# Reviewing an antibody Fv against the phosphocarrier protein HPr

The target is HPr, a small bacterial protein that relays phosphate groups in sugar uptake. The binder is an antibody Fv, a paired heavy-chain and light-chain variable domain. Both the structures and the verdicts on binding here are computed, not measured, so whether any design really binds is unknown.

Target sequence: MTIDNQLGMHARAAARIVRLAEKAKGQVFIEKDGISVDAGSVLDILTLNCPMGCTVTVRAAMAEDKDVVESIERLIKNKFGEPE

Starting design: VH: EVQLQQPGPVLVKPGASVRMSCKASGYSSGVTFFNWVKQSHGKSLEWIGIILHEYEEAKYNQKFKGKATLTVDTSSSTAYMELNSLTSEDSAVYYCTRQEMTGYSVSRIDYWGQGTSVTVSS VL: DVVLTQTPLSLPVNIGDQASISCKSTKSLQQSDGITYLDWYLQKPGQSPQLLIYLASNRASGVPDRFSGSGSGTDFTLKISRVEAEDLGVYYCFQRVYSYTFGSGTKLEIK

Computed backbone of the complex, before any changes:
Amino acid sequence: MTIDNQLGMHARAAARIVRLAEKAKGQVFIEKDGISVDAGSVLDILTLNCPMGCTVTVRAAMAEDKDVVESIERLIKNKFGEPE
Amino acid sequence: EVQLQQPGPVLVKPGASVRMSCKASGYSSGVTFFNWVKQSHGKSLEWIGIILHEYEEAKYNQKFKGKATLTVDTSSSTAYMELNSLTSEDSAVYYCTRQEMTGYSVSRIDYWGQGTSVTVSS
Amino acid sequence: DVVLTQTPLSLPVNIGDQASISCKSTKSLQQSDGITYLDWYLQKPGQSPQLLIYLASNRASGVPDRFSGSGSGTDFTLKISRVEAEDLGVYYCFQRVYSYTFGSGTKLEIK
């Protein structure tokens, strides 16, 4: 997954990810360059350093949370709802 | 002009706790993090932890988990660090820093307090 | 954990000399975004650290152009093209990819 919005994965974007991750039964992770962080933590997401052009992977610990992963992936593909 | 005000030197007894403040003045236009850094006399800098001002989330260097507790008071733009169960090895200068994230999700640490010297002696 | 090892630990120089300080990381700081999250600080005697270089090669505001940073991956260098008396102090590299880590420090001193 590539971060394509101009402002990158900033505070409001991170908050939206956290809301989706909270629906999961288990842990959901965002990974950049081999570093995996809790998708349920705004601080963890922001300290991952994800500007425009960054490549991330979204992953769940439990197969039951596949829909949550897909929801986060759609949010990223839709540029966090941002026009650019 | 951004300034970080830290209290002057403190003398404390072994086994006690100390809570020190870091008051920010000046405007911030972005998301604000406070970091805390330890410097023992004649030694390198050690990162203790980071706290996110707006969401009141903190994370710690594993070495300082259980030793340090970070909090914020958003209404006064003040960050706090508490150190518990003090020993002579906790004697150091403790700096607070301000890290800001402005657009593009990239940040840097460019503001440092003058440091608080903590001396633990019996 | 990442360890940042600086060499030399002490660097005696004459005014006007070129100085070069190395910082080596135990893990690659190479990132897919093309950005290197390594900063350099100077701590002058009796003062708090000051930012010199951010993101490997960018000078902070007010920093003279005699300071330059370079490197990627695991090997990073800070250069001072002509040392001046106000450059004395301890230089630290700092990484912010993993658990934030300062380098071991390099003391720049005049002979």

Numbering is sequential along each chain as shown. The site on HPr combines a greasy helical patch (Ala11, Ala15, Val42, Leu43, Leu46) with more polar surroundings: Lys32 and Asp33, Ser41, Asp44, Thr47, and the loop Asn49, Cys50, Pro51. In the starting model, heavy-chain Phe33, Ile50, Leu52 and Tyr55 cover the greasy patch, while heavy-chain Glu57 and Lys59 bond to its polar rim. Light-chain Gln31, Ser32 and Asp33 face target Lys32 and Asp33. This design is the first baseline. Each step changes two residues, so a verdict belongs to the pair.

## Step 1: heavy-chain Y104E + light-chain S32W

Heavy-chain Tyr104, in CDR-H3, lightly touches target Gln6, Leu7 and Pro51. Light-chain Ser32, in CDR-L1, hydrogen-bonds to target Asp33 through both its backbone and its side chain. Mutating them to Glu and Trp is predicted to be strongly deleterious, and the baseline stands. The model finds no reliable placement for the pair, so there are no new contacts to read. Trp's bulk, where a small Ser fits, may be part of the problem.

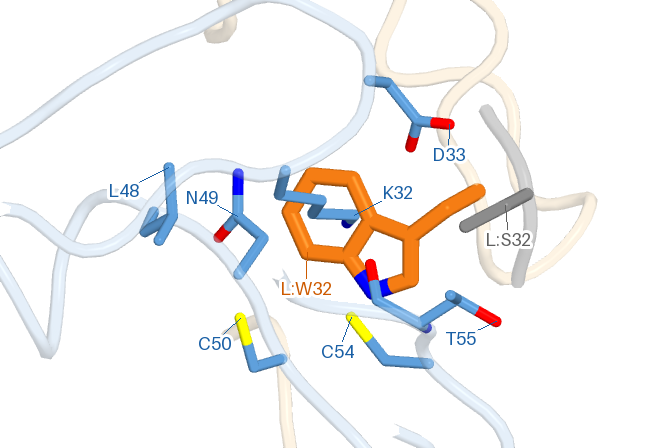
Light-chain S32W laid onto the baseline pose, with the old side chain in gray, the new one in orange and target residues, including Lys32, Asp33 and Asn49, in blue. Each close-up shows one of several predicted models, with close polar atoms joined by dashes; the description keeps to bonds found in a majority of the models.

## Step 2: heavy-chain L52F + Y55L

Both residues sit in CDR-H2 over the greasy patch. Leu52 packs against target Val42, Leu43 and Leu46; Tyr55 packs against Val42. With Phe and Leu in their places, the modelled interaction gets much weaker, and the baseline is kept. Phe52 still reaches Val42 and Leu46 but loses Leu43, while Leu55 stays on Val42. Heavy-chain Val31 gains Ala11, and Glu57 gives up its packing on Val42. Phe's larger, rigid ring probably fits this patch less well than Leu.

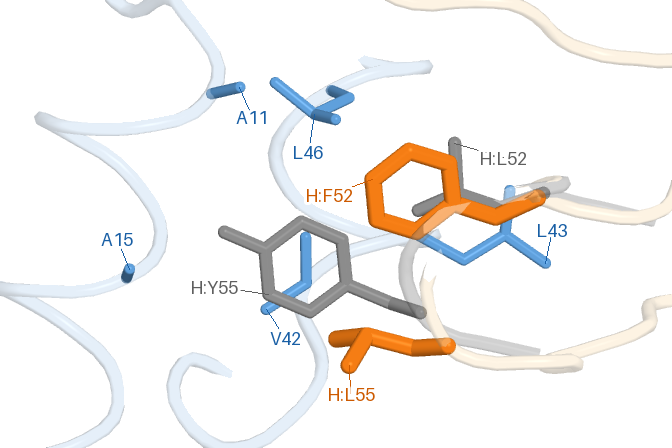
Heavy-chain L52F + Y55L beside target Ala11, Ala15, Val42, Leu43 and Leu46.

## Step 3: heavy-chain I50Y + L52Y

Ile50, also in CDR-H2, packs against target Leu43, next to the wider contact made by Leu52. Here both become Tyr. The double mutant is far inferior by the score, a predicted loss that leaves the baseline unchanged. Neither Tyr settles into a dependable modelled position. A plausible reason is that two large rings carrying polar hydroxyls suit a leucine-rich surface poorly.

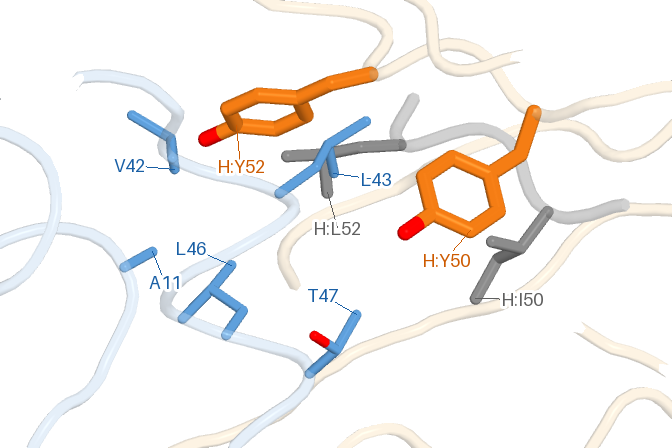
Heavy-chain I50Y + L52Y near target Ala11, Val42, Leu43, Leu46 and Thr47.

## Step 4: heavy-chain V31T + light-chain D33I

Heavy-chain Val31, in CDR-H1, grazes target Ala11 and Leu46. Light-chain Asp33 forms a salt bridge with target Lys32 and packs against Pro51. The pair is predicted to be neutral, and it is not carried forward. Thr31 keeps the same light touches. Ile33 keeps Pro51 but cannot form the salt bridge. Light-chain Gln31 also loses its packing on target Asp33, and Arg96 its backbone hydrogen bond to Asn49. The salt bridge may therefore contribute little overall, unless V31T hides its loss.

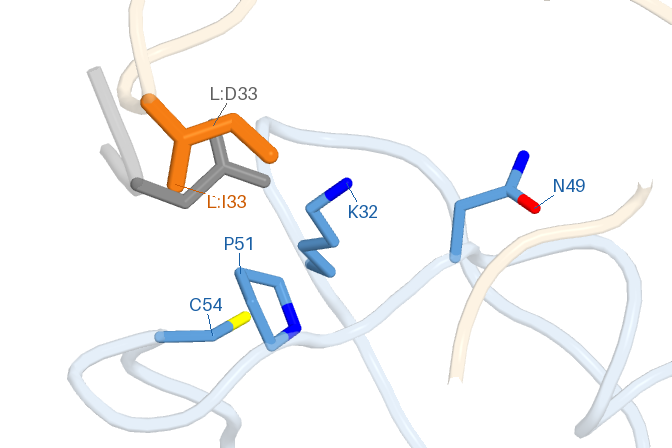
Light-chain D33I beside target Lys32, Asn49, Pro51 and Cys54.

## Step 5: heavy-chain E57I + light-chain Y100H

Glu57, in CDR-H2, packs on target Ser41, Val42 and Leu43; its side chain hydrogen-bonds to Ser41 and to the backbone of Val42 and Leu43. Light-chain Tyr100, in CDR-L3, only grazes Thr47. Changing them to Ile and His is predicted to be severely deleterious, so the baseline stays. The binder takes up a different pose, in which Ile57 packs against Ala15, Val18, Arg19 and Val42, and His100 against Leu43. Ile's side chain cannot replace Glu's hydrogen bonds, which probably contributes to the loss.

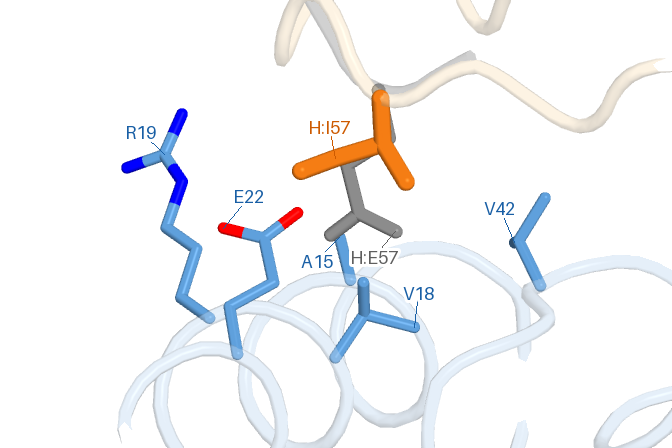
Heavy-chain E57I in its new pose, with the old binder laid over it, near target Ala15, Val18, Arg19, Glu22 and Val42.

## Step 6: heavy-chain G103D + Y104G

At the tip of CDR-H3, Gly103 brushes target Leu7, and Tyr104 has its light contacts with Gln6, Leu7 and Pro51. The swap to Asp and Gly is superior by the score, a clear predicted gain, and becomes the new baseline. Asp103 makes no lasting contact, and Gly104 lightly touches Leu7 and His10. Nearby, the side chain of heavy-chain Ser105 gains a hydrogen bond to the backbone of Cys50. Replacing a bulky Tyr with tiny, flexible Gly may let the loop settle better, though the pair does not separate the two effects.

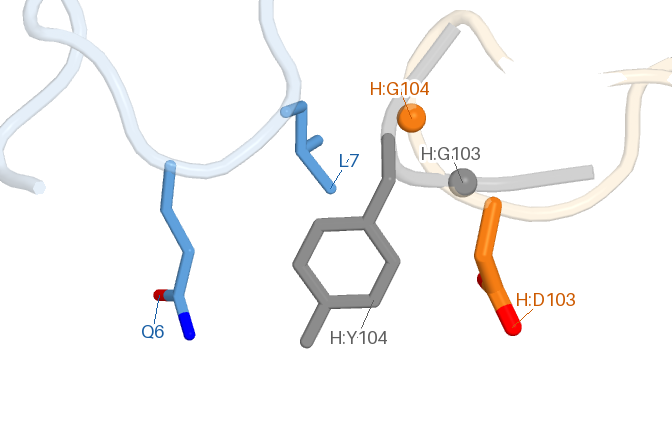
Heavy-chain G103D + Y104G beside target Gln6 and Leu7.

## Step 7: light-chain Y98M + Y100W

Both positions lie in CDR-L3. Tyr98 packs on target Ile35, and Tyr100 grazes Thr47. With Met and Trp, the modelled interaction gets plainly weaker; the baseline remains. Yet Met98 still packs on Ile35, Trp100 now packs on Thr47, and heavy-chain Val31 gains Ala11. Heavy-chain Ser105 loses a backbone-to-backbone hydrogen bond with Leu7. These contacts do not clearly explain the result.

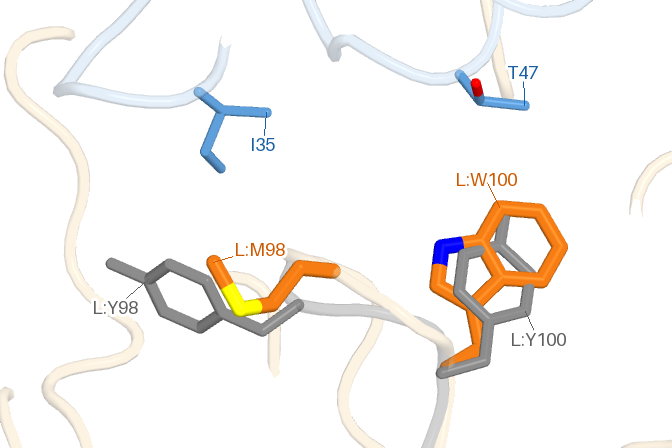
Light-chain Y98M + Y100W beside target Ile35 and Thr47.

## Step 8: heavy-chain L52I + light-chain D33N

Leu52 again spans target Val42, Leu43 and Leu46, while light-chain Asp33 pairs with Lys32 and packs on Pro51 and Cys54. Ile and Asn in their places are predicted to be neutral, and the baseline does not move. Ile52 packs only on Leu43, and Asn33 merely grazes Pro51. Light-chain Gln31 loses Lys32, but heavy-chain Lys59 gains packing on Thr47. Backbone-to-backbone hydrogen bonds to Leu7 and Cys50 form at Gly104, as Ser105 loses its bonds to the same two residues. Ile is as greasy as Leu and similar in size, which may be why the change is tolerated.

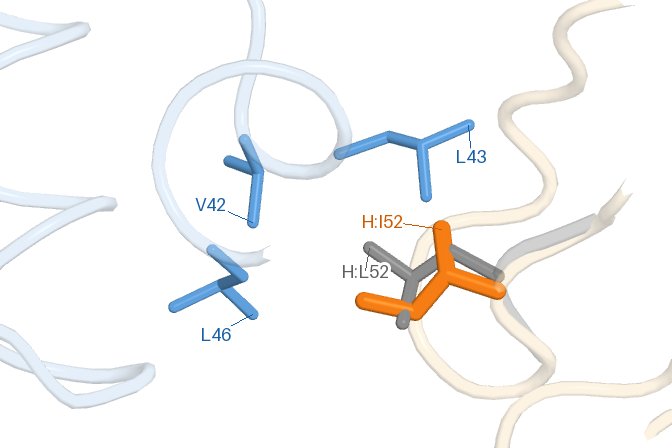
Heavy-chain L52I beside target Val42, Leu43 and Leu46.

## Step 9: light-chain Y37I + R96I

Tyr37, in CDR-L1, packs on target Asn49, and the backbone of Arg96, in CDR-L3, hydrogen-bonds to that same residue. Turning both into Ile makes the design far inferior by the score, as predicted, and the baseline holds. Ile37 still packs on Asn49, but Ile96 only skims Thr47 and Asn49. Heavy-chain Ser107 gains backbone and side-chain hydrogen bonds to Asn49, while light-chain Gln31 loses target Asp33. Two greasy side chains beside a polar Asn are a likely mismatch.

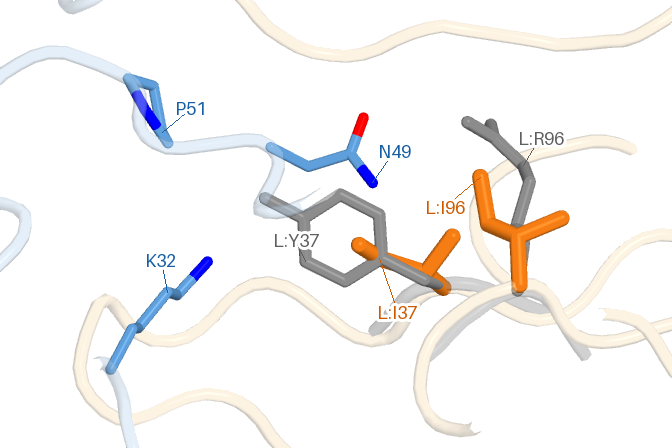
Light-chain Y37I + R96I near target Lys32, Asn49 and Pro51.

## Step 10: heavy-chain G104A + light-chain Q31K

Gly104 lightly touches target Leu7 and His10. Light-chain Gln31, in CDR-L1, packs on Lys32 and Asp33. Ala and Lys at these positions are predicted to be strongly deleterious, so neither is adopted. No trustworthy arrangement emerges for either new side chain. Ala is less flexible than Gly, which may hurt in this loop, but the Lys could equally be responsible.

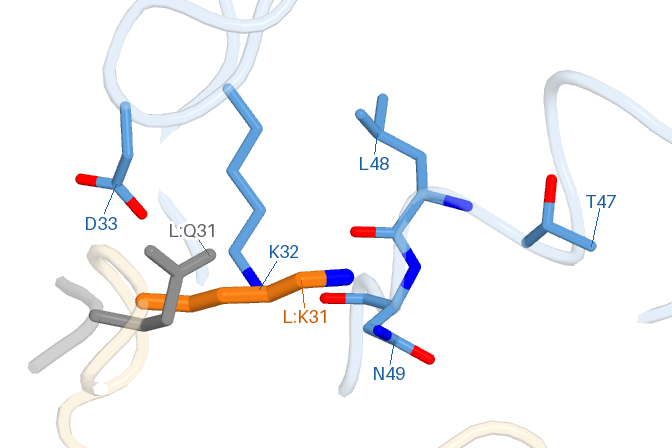
Light-chain Q31K laid onto the baseline pose near target Lys32, Asp33, Thr47, Leu48 and Asn49.

## Step 11: heavy-chain V31T + light-chain S99E

Val31 still only grazes target Ala11 and Leu46, and light-chain Ser99, in CDR-L3, has no lasting contact with the target. Exchanging them for Thr and Glu is predicted to be beneficial, by a clear margin, and the pair joins the baseline. Thr31 now packs on Ala11, and heavy-chain Lys59 gains packing on Thr47. Glu99 remains without steady contact. The closer packing at Ala11 may help, but the share owed to each mutation is unresolved.

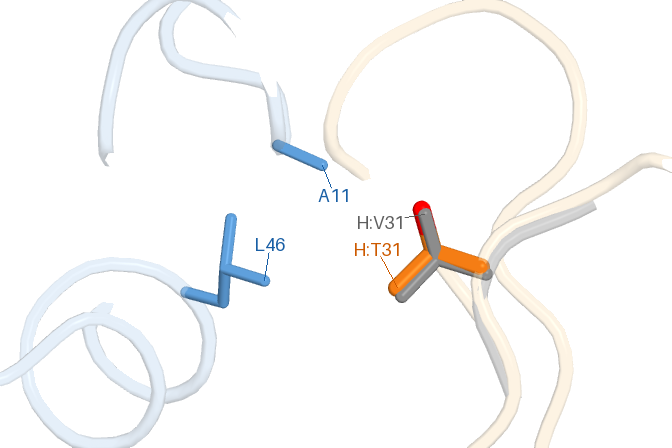
Heavy-chain V31T beside target Ala11 and Leu46.

## Step 12: heavy-chain L52W + light-chain V97F

Leu52 holds its place on target Val42, Leu43 and Leu46; light-chain Val97, in CDR-L3, grazes Ile35. With Trp and Phe, the modelled interaction gets much weaker, and the baseline is retained. The model gives neither aromatic side chain a position worth trusting. Trp is much larger than Leu, so crowding at the greasy patch is a reasonable suspicion.

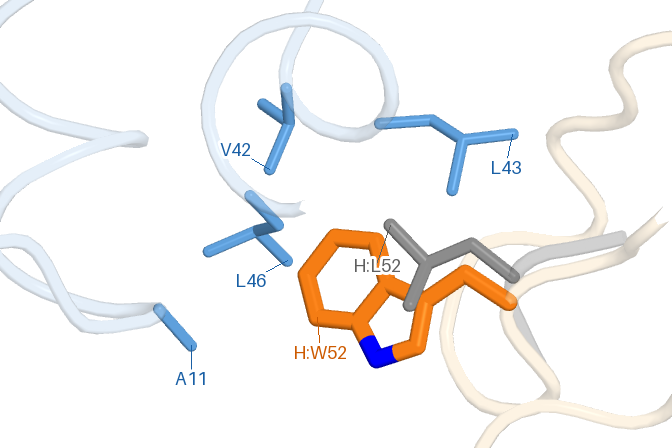
Heavy-chain L52W near target Ala11, Val42, Leu43 and Leu46.

## Step 13: heavy-chain Y55D + light-chain S32L

Tyr55 packs on target Val42, and light-chain Ser32 keeps its backbone and side-chain hydrogen bonds to Asp33. Asp and Leu here are predicted to be highly deleterious, and the baseline is unchanged. Asp55 barely reaches Val42. Leu32 retains the backbone bond and packs on Asp33, but the side-chain bond is gone. Heavy-chain Leu52 loses Leu43 and Glu57 loses Val42, despite new backbone hydrogen bonds from heavy-chain Gly104 and Val106. A small, charged Asp is probably a poor substitute for Tyr against Val42.

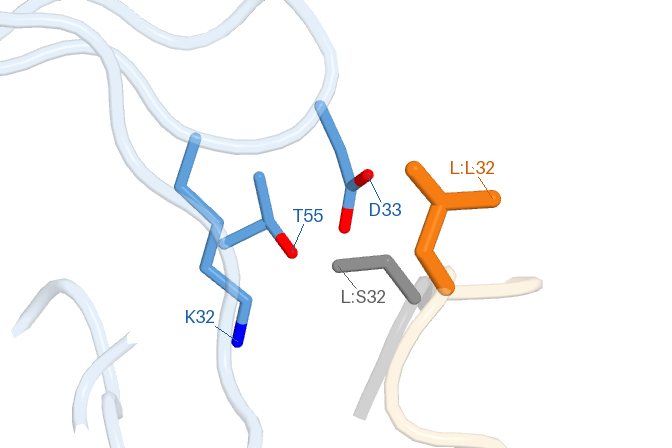
Light-chain S32L beside target Lys32, Asp33 and Thr55.

## Step 14: light-chain D33K + V97L

Asp33 forms its salt bridge with target Lys32 and packs on Pro51 and Cys54, while Val97 grazes Ile35. Lys and Leu score level with the baseline, a predicted neutral result, and are left out. The pose shifts: Lys33's side chain hydrogen-bonds to the backbone of Gly53, and Leu97 packs on Ile35. Heavy-chain Tyr55 gains Ala15 and Met101 gains His10, but Lys59 loses its contacts with Leu43 and Thr47. The new contacts may offset the lost ones.

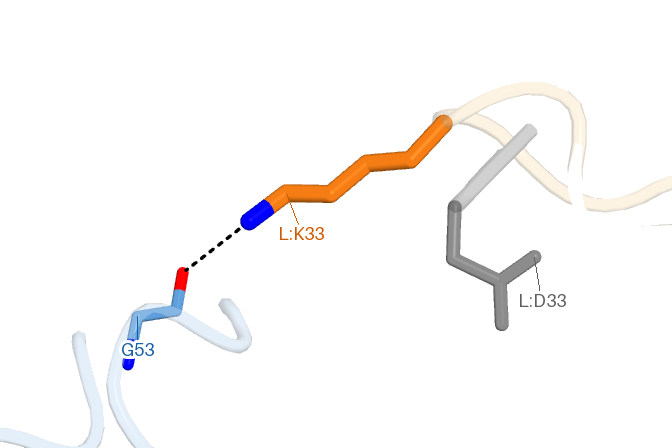
Light-chain D33K in its shifted pose, with the old binder laid over it, beside target Gly53.

## Step 15: heavy-chain M101H + V106T

Both residues are in CDR-H3. Met101 packs on target Leu46, and Val106 packs on Pro51. Replacing them with His and Thr is superior by the score, a clear predicted improvement, and sets the new baseline. His101 still packs on Leu46 and adds a side-chain hydrogen bond to its backbone. Thr106 packs on Thr47 and hydrogen-bonds to Asn49 through both backbone and side chain. Heavy-chain Phe33 also gains Thr47, and Gly104 forms backbone-to-backbone bonds with Leu7 and Cys50. Side chains that can both pack and hydrogen-bond seem to suit this mixed surface.

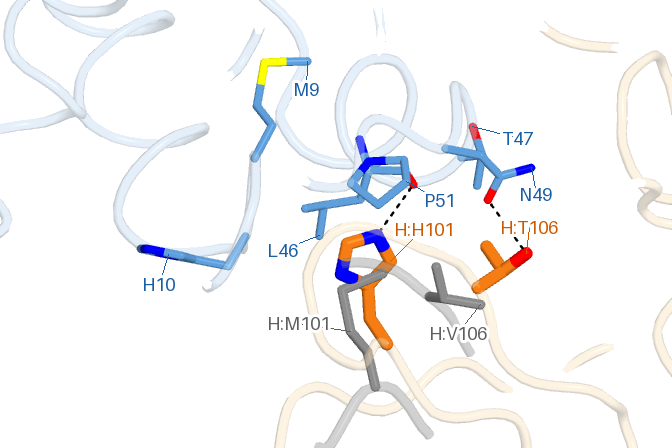
Heavy-chain M101H + V106T near target Met9, His10, Leu46, Thr47, Asn49 and Pro51.

## The design that leads

The last baseline is the best overall, predicted to be far superior to the starting design. It carries heavy-chain V31T, M101H, G103D, Y104G and V106T, with light-chain S99E.

Final design: VH: EVQLQQPGPVLVKPGASVRMSCKASGYSSGTTFFNWVKQSHGKSLEWIGIILHEYEEAKYNQKFKGKATLTVDTSSSTAYMELNSLTSEDSAVYYCTRQEHTDGSTSRIDYWGQGTSVTVSS VL: DVVLTQTPLSLPVNIGDQASISCKSTKSLQQSDGITYLDWYLQKPGQSPQLLIYLASNRASGVPDRFSGSGSGTDFTLKISRVEAEDLGVYYCFQRVYEYTFGSGTKLEIK

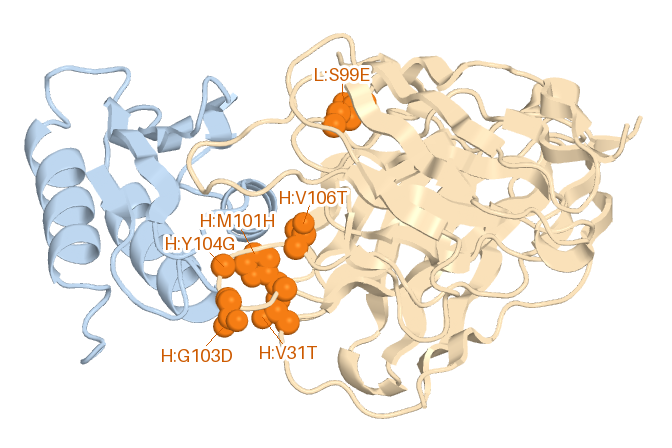
The whole final complex, with the target in pale blue, the binder in pale orange and the side chains that differ from the start as orange spheres.

## What this target wants from a binder

The predictions favor a compact, greasy heavy-chain center on Val42, Leu43 and Leu46. At position 52, Leu serves well and Ile is tolerated, whereas Phe, Tyr and Trp all appear in strongly losing pairs. Keeping Ile50 and Tyr55 is the safer choice, as is keeping Glu57 for its hydrogen bonds around Ser41 to Leu43.

In CDR-H3, the predictions favor Gly at 104, with His101 and Thr106 meeting Leu46, Thr47 and Asn49. Glu and Ala at 104 both sit in losing pairs. Thr31 looks suitable beside Ala11, though its own contribution is unproven.

On the light chain, a small polar Ser32 facing target Asp33 is favored over Trp or Leu. Tyr37 and Arg96 near Asn49 are best left alone together, and Gln31, Tyr98 and Tyr100 have no better replacement here. Position 33 is more forgiving: Ile, Asn and Lys all come out neutral in their pairs, so its salt bridge to Lys32 looks dispensable. Above all, avoid oversized aromatics on the leucine patch and greasy replacements where the binder meets polar residues.